Designing a nanobody against a DUF120 domain-containing protein

The target is a DUF120 domain-containing protein from Hyellaceae, possibly one domain of it: MKKLSSYYIQKTGMVFFPGTLNVHLIEHKYYFPQDCIRLEKEEYEGKVSVSMIPCKICGKEAYILRTDSDTGKHGYSPEQILEIATNVKLRDEFELKDGDIIEVEVNAGQIIPV

The starting nanobody, numbered sequentially like the target: QVQLQESGGGLVQAGGSLRLSCAASGNLSGLLFMGWYRQAPGKERELVAGITKNGELDYADSVKGRFTISRDNAKNTVYLQMNSLKPEDTAVYYCAVTLRNPDRPYLRKRYWGQGTQVTVSS

This is the structural model for those sequences.
Amino acid sequence: MKKLSSYYIQKTGMVFFPGTLNVHLIEHKYYFPQDCIRLEKEEYEGKVSVSMIPCKICGKEAYILRTDSDTGKHGYSPEQILEIATNVKLRDEFELKDGDIIEVEVNAGQIIPV
Amino acid sequence: QVQLQESGGGLVQAGGSLRLSCAASGNLSGLLFMGWYRQAPGKERELVAGITKNGELDYADSVKGRFTISRDNAKNTVYLQMNSLKPEDTAVYYCAVTLRNPDRPYLRKRYWGQGTQVTVSS
């Protein structure tokens, strides 16, 4: 298996901390634009392809990741979950706890109520 | 537009050293990553070493401990110091940069140099 982290660096220009933060959208769904950064499973000899969109979380540059096989969690659809990767451990960097409200800014895709 | 000028390739005996340079010019707004790739005959092009805009490094396992990437931000130039060269390192080496796409900033755009041949004889 080829090293996945190298493919993320090549696609994003960022070295991801191993571990992501899941942010739940309560009253909205976020849909990726059709054209986005893609890592195809064939590129890294993996099982699933990944879409990536840059964002800012608490003012820090980051990426929202979604796999083609993502499903909803805990009564939320997959469009209500933002899986966020960046070059630091976000929980420690911003001292985040479950239930904290945080701001995520994106400049692409669609944010739809309900 | 971005232009990349590679230099420093050549023929060297196994165990020797070479230093590659890549000078980037043009509009480098939104630069995210600079790297060296290589392609040997019959093989896919692969990342050898890269450096992010924040100075974070990535190396292929096959070159760790032997190759060092560095950057001179004032000159927009990236270097690859290649020590303890092996015949298996023989390839065309390409410089590449990745920028934000100027039209759709959530996408990326990559520019490539023309390549420089590195040949390591036994």

All structures and binding effects here come from computation, not from measurement.

1. Q: T52 in the binder's CDR2 rests against target G13. Does T52->L raise predicted binding? A: It doesn't; it lowers it sharply. The variant cannot be placed on the target with confidence, so its contacts are unknown. Leucine may be too bulky for a spot so near the target's backbone. The starting design remains the template, the best so far, on which each variant is built.

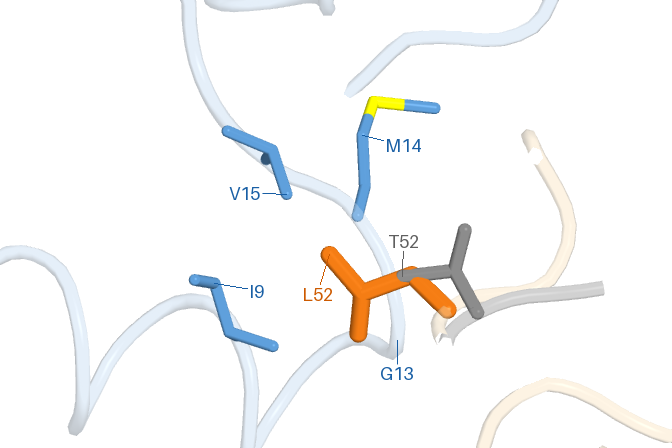
T52->L laid onto the earlier design's pose near target I9, G13, M14 and V15, with the old side chain gray, the new one orange and target residues blue. Each close-up shows one of several predicted models, with close polar atoms joined by dashes; the text goes by what most predictions agree on, which may be fewer bonds.

2. Q: R108 in CDR3 lies against target I37 and Y63 and hydrogen-bonds to Y63. Is complex formation favoured or disfavoured by R108->Y? A: Disfavoured, in the prediction. Tyrosine keeps I37 but trades Y63 for packing and a hydrogen bond with target K11. Binder R100 takes over the bond to Y63, while binder Y106 loses its hydrogen bond to target D35 and gains a backbone one with I37. This rearrangement seems a poor substitute for arginine's long reach, and the template stays.

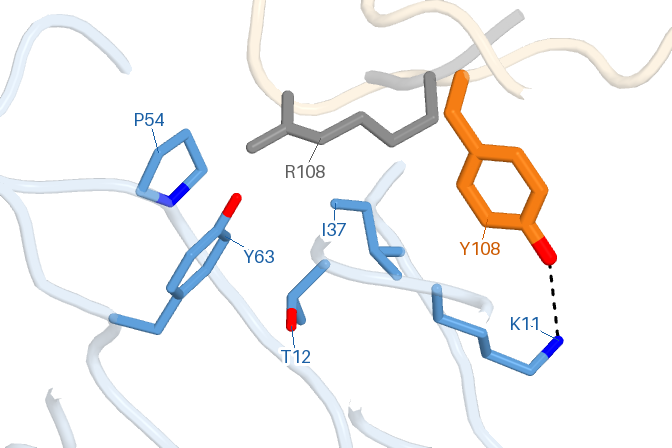
R108->Y with target K11, T12, I37, P54 and Y63.

3. Q: L107 in CDR3 sits against target D35 and C36. Would L107->R be a step backward for this binder? A: Yes, predicted binding worsens greatly. Arginine forms a salt bridge with D35 but leaves C36, and binder D58 loses its salt bridge to target K3. An exposed charge pair probably cannot repay the loss of leucine's nonpolar fit against C36. Leucine stays.

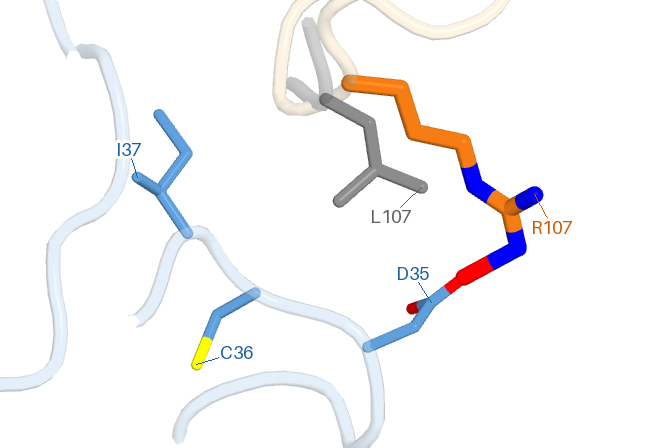
L107->R with target D35, C36 and I37.

4. Q: Y59 in CDR2 only grazes target K3. Does Y59->D make the binder stick better to the target? A: Yes, it improves modelled binding, and this variant becomes the template. The aspartate has no lasting contact with the target, and the salt bridge from binder D58 to K3 disappears, so the contacts do not explain the gain. That bridge, at least, appears dispensable.

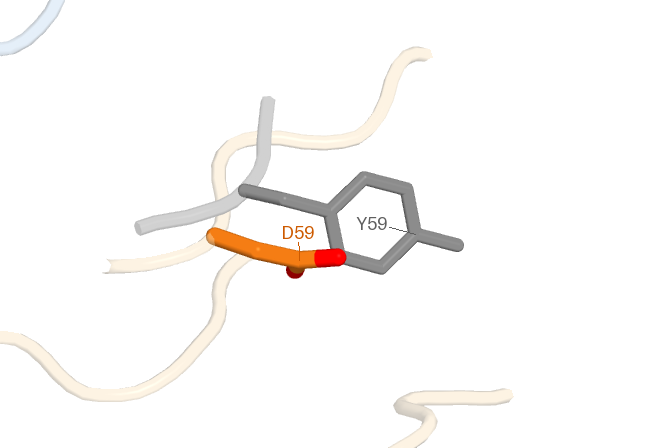
Y59->D, with no target residue close enough to be drawn.

5. Q: In CDR3, R104 forms a salt bridge with target D35, P105 has no stable contact, and R110 brushes target Q10. Do R104->Y, P105->W and R110->Q together represent an improvement? A: No; predicted binding is neither better nor worse. Tryptophan settles against target P54 and N107, while the new tyrosine and glutamine make no lasting contact. Binder D61 gains a salt bridge to target K3, and binder Y106 loses its hydrogen bond to target D35. Gains and losses may cancel, and none of the replacements is kept.

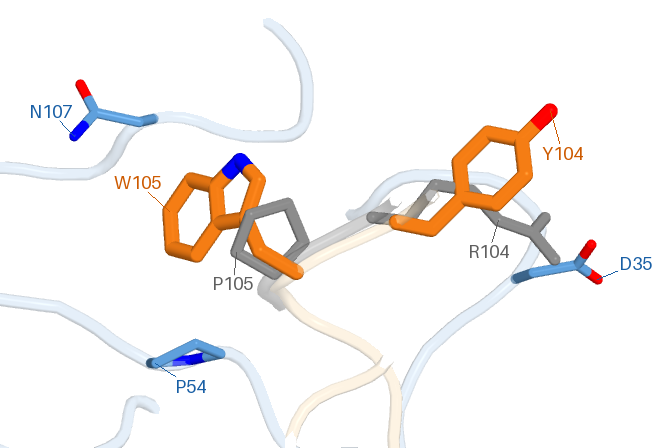
P105->W and R104->Y with target D35, P54 and N107.

6. Q: In the template carrying D59, binder R108 still lies on target I37 and Y63 and hydrogen-bonds to Y63. Is R108->Y harmful or helpful to the complex here? A: Harmful, and by a wide computed margin. Tyrosine again turns to target K11, keeping I37 but leaving Y63, and binder Y106 again loses its bond to target D35. Failure in both backgrounds suggests that arginine's fit across I37 and Y63 matters, so it stays.

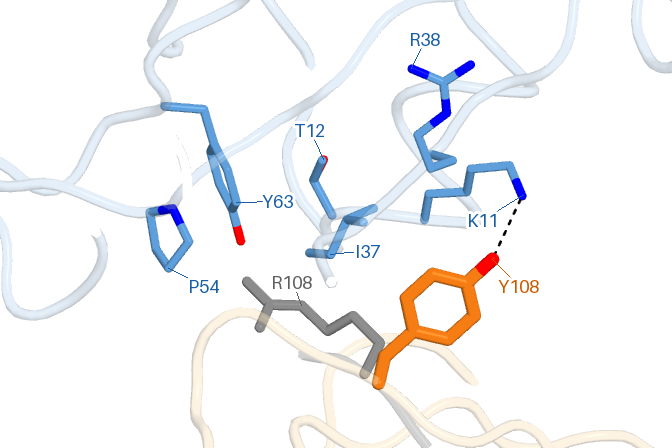
R108->Y with target K11, T12, I37, R38, P54 and Y63.

7. Q: R110 in CDR3 makes only glancing contact with target Q10. Does R110->L raise predicted binding? A: It doesn't; it lowers it steeply, and is dropped. Leucine packs against Q10, but binder F33, Y37 and L47 all lose their hold on that residue, including the hydrogen bond from Y37. Binder E44 also ends up near the like-charged target E45. Since glutamine at 110 was tolerated in variant 5, the likely problem is leucine disturbing the arrangement around Q10, more than the missing charge.

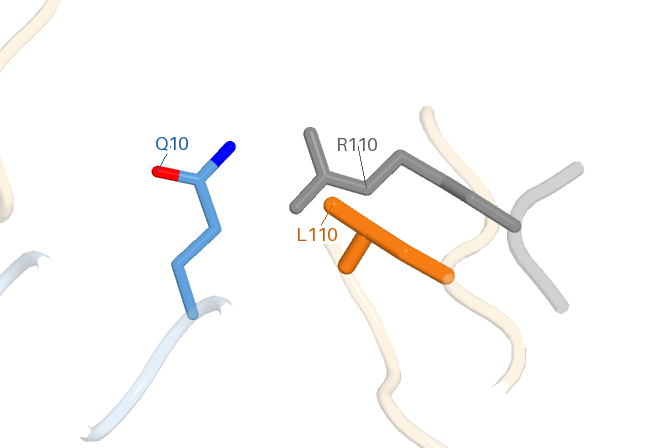
R110->L with target Q10.

8. Q: Y106 in CDR3 spreads over target P33, D35, P54 and A108 and hydrogen-bonds to D35. Is complex formation favoured or disfavoured by Y106->I? A: Strongly disfavoured, by the prediction. Isoleucine still meets P33, P54 and A108 but neither packs on nor bonds to D35. This patch seems to need a broad ring with a polar tip, which a short branched chain cannot imitate. Tyrosine stays.

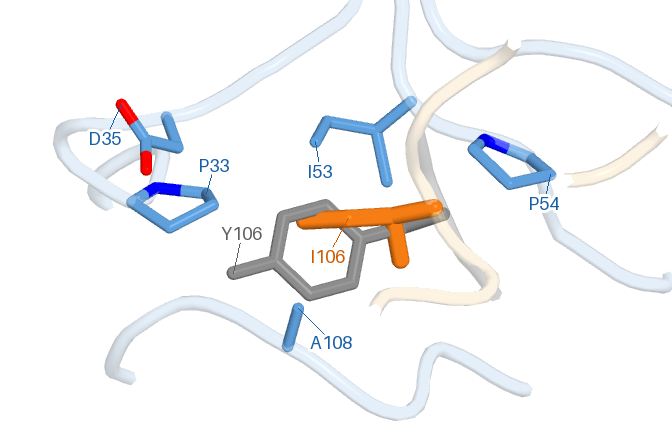
Y106->I with target P33, D35, I53, P54 and A108.

9. Q: D58 in CDR2 lies against target S6 and I9 and hydrogen-bonds to S6. Would D58->M be a step backward? A: Yes, modelled binding worsens a great deal. Methionine keeps I9 but loses S6 altogether. A flexible chain that covers only part of this helical surface probably gives too little in return. The template is unchanged.

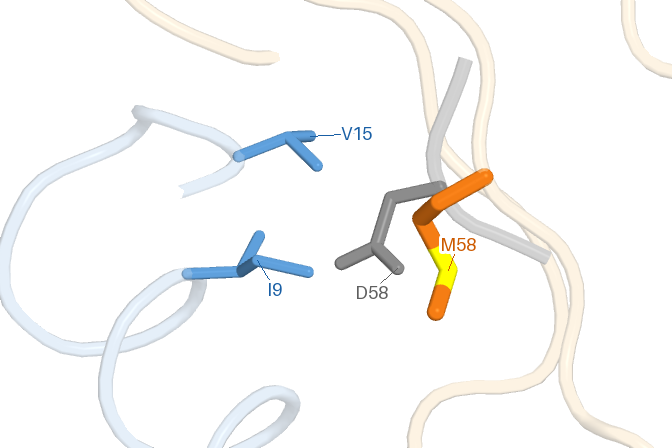
D58->M, with the old binder laid onto the new pose, beside target I9 and V15.

10. Q: P105 in CDR3 has no lasting contact with the target. Does P105->H make the binder stick better? A: Yes, it improves predicted binding and is carried into the template. Histidine rests against target N107, with no other contact changing. Its polar ring plausibly suits the asparagine, extending the interface from a position that was idle.

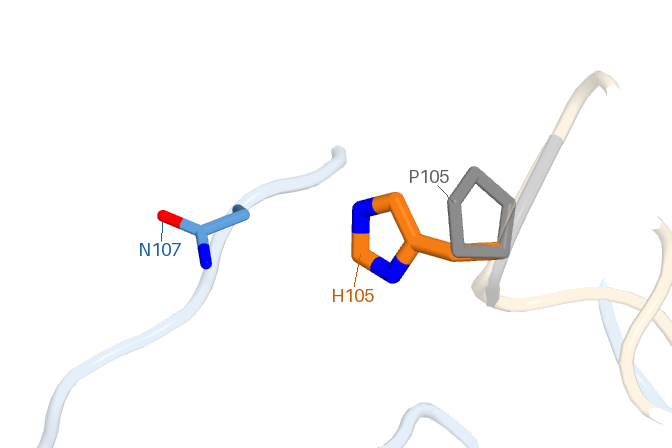
P105->H with target N107.

11. Q: In CDR2, E56 lies on target V15, and D58 packs against target S6 and I9 with a hydrogen bond to S6; in CDR3, T98 skims target Q10. Do E56->D, D58->F and T98->L together represent an improvement? A: Yes, a computed improvement, and all three enter the template. The shorter aspartate keeps V15 and adds a hydrogen bond to target N87. Phenylalanine covers both S6 and I9, which methionine did not, and leucine packs on target T12. Binder F33 shifts from target Q10 to G13, and binder H105 gains a hydrogen bond to the backbone of target N107. Fuller coverage of the helix may help, but no single replacement can be credited.

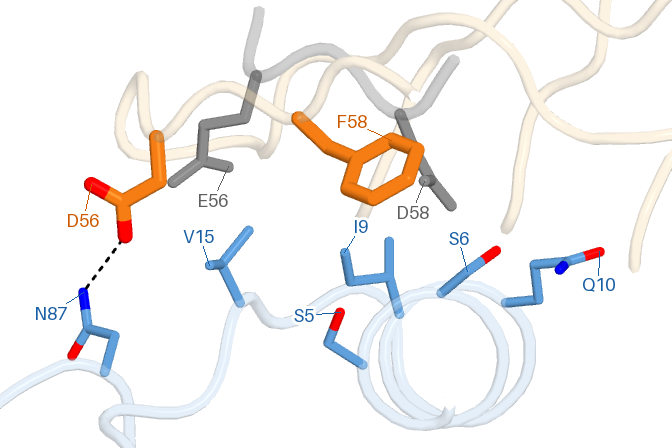
D58->F and E56->D with target S5, S6, I9, Q10, V15 and N87.

12. Q: Binder D56 touches target V15 and bonds to N87, binder L98 rests on target T12, and binder Y106 covers target P33, D35, I53, P54 and A108, bonding to D35. Are D56->M, L98->P and Y106->Q together harmful or helpful? A: Very harmful in the prediction, which finds no reliable placement for the variant. Losing the tyrosine ring is a plausible cause, given variant 8, but proline could also distort the base of CDR3, and methionine lacks aspartate's polar end. The effects cannot be separated, and none is kept.

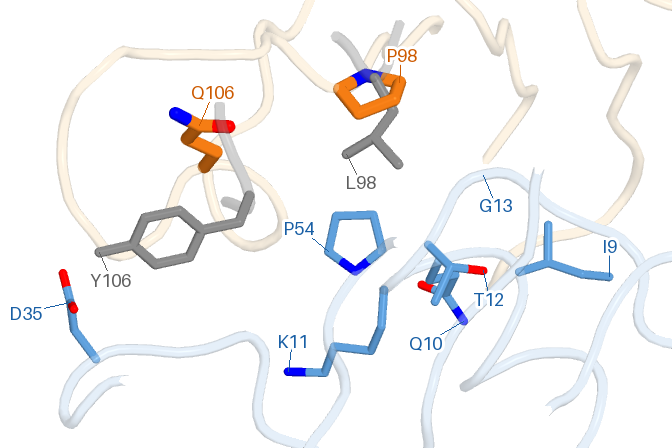
Y106->Q and L98->P laid onto the earlier design's pose near target I9, Q10, K11, T12, G13, D35 and P54.

13. Q: In CDR2, N54 grazes target N87 and F58 covers target S6 and I9, while Y106 in CDR3 fills the patch around target D35 and P54. Do N54->H, F58->S and Y106->M raise predicted binding? A: They don't; they lower it severely. Histidine only brushes target E61 and N87, serine scarcely reaches I9, and methionine holds only P54. Binder H105 also loses its backbone bond to target N107. Removing both aromatic rings probably strips away too much packing, though the blame cannot be divided. The template stands.

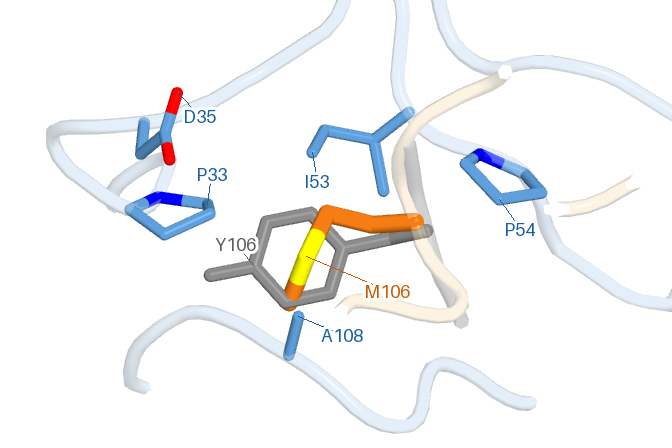
Y106->M with target P33, D35, I53, P54 and A108.

14. Q: R104 in CDR3 lies against target D35 and forms a salt bridge with it. Is complex formation favoured or disfavoured by R104->A? A: Neither; predicted formation is about the same. Alanine makes no lasting contact, and the rest of the interface holds. The bridge is probably exposed to water and worth little. With no gain, the template keeps arginine.

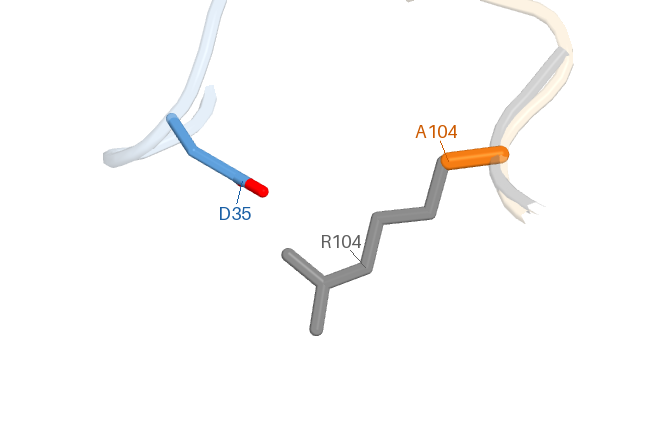
R104->A with target D35.

15. Q: F33 in CDR1 packs against target I9 and G13, D56 in CDR2 meets target V15 and bonds to N87, and L107 in CDR3 rests on target C36. Would F33->L, D56->L and L107->V be a step backward? A: Yes, modelled binding worsens greatly. L33 only skims target I9, Q10 and G13, L56 keeps V15 without the N87 bond, and V107 leaves C36. The salt bridge from binder K53 to target E61 also goes, as does packing by binder F58 on target S6 and L98 on target T12. The interface seems to loosen broadly, with no one replacement shown to be responsible. None is kept.

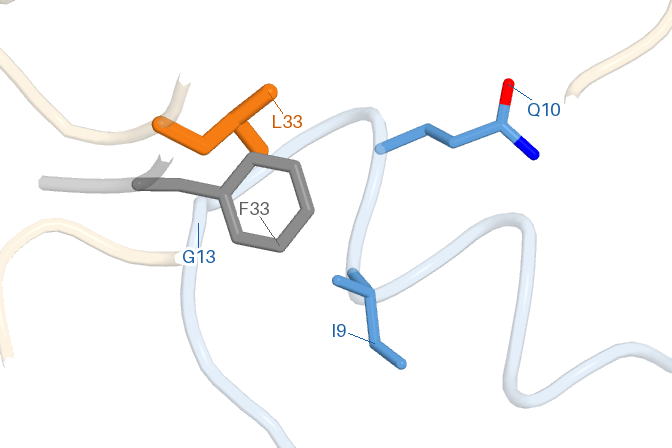
F33->L with target I9, Q10 and G13.

16. Q: Binder R104 still packs and pairs with target D35. Does R104->N make the binder stick better? A: No, predicted binding stays roughly where it was. Asparagine only grazes D35, which supports the inference from alanine that this salt bridge adds little. The template is retained.

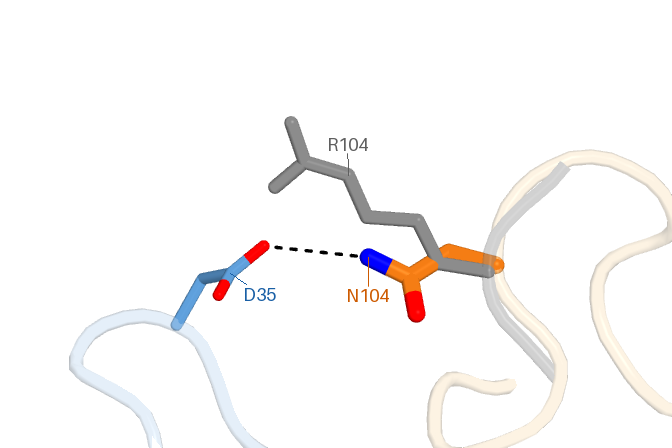
R104->N with target D35.

The best design is variant 11, which carries E56->D, D58->F, Y59->D, T98->L and P105->H. It is predicted to bind far better than the start, with a confidently modelled interface: QVQLQESGGGLVQAGGSLRLSCAASGNLSGLLFMGWYRQAPGKERELVAGITKNGDLFDADSVKGRFTISRDNAKNTVYLQMNSLKPEDTAVYYCAVLLRNPDRHYLRKRYWGQGTQVTVSS

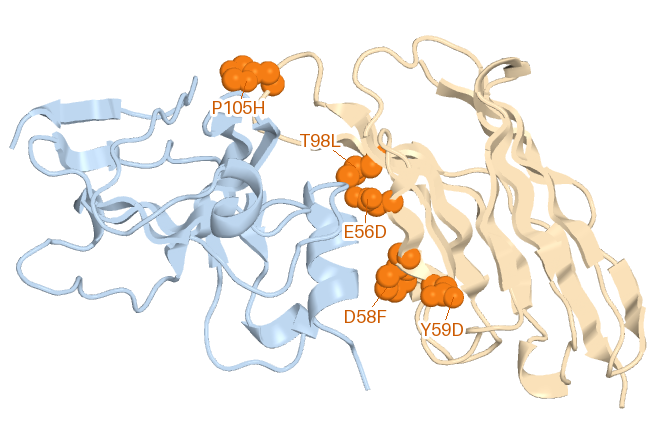
The final complex, with the target pale blue, the binder pale orange and side chains that differ from the start as orange spheres.

The predictions favour a binder that grips two areas of this target. Along the helix and loop from target S6 to V15, they favour broad nonpolar side chains: binder F58 over S6 and I9, F33 over I9 and G13, and L98 on T12, with binder Y37 and L47 holding target Q10. Nearby, binder D56 bonds to target N87 and binder K53 pairs with target E61. The support for F33, D56, F58 and L98 comes from combined replacements. Aspartate at binder 59 is also favoured, for unclear reasons.

Around target P33 to I37, the predictions favour tyrosine at binder 106 reaching target D35 and P54, leucine at 107 against target C36, arginine at 108 across target I37 and Y63, and histidine at 105 beside target N107. Binder position 104 tolerates small, neutral side chains. The changes to avoid are leucine at binder 52 or 110, losing the ring at 106, side chains at 58 that abandon target S6, and trading close packing for a salt bridge to target D35.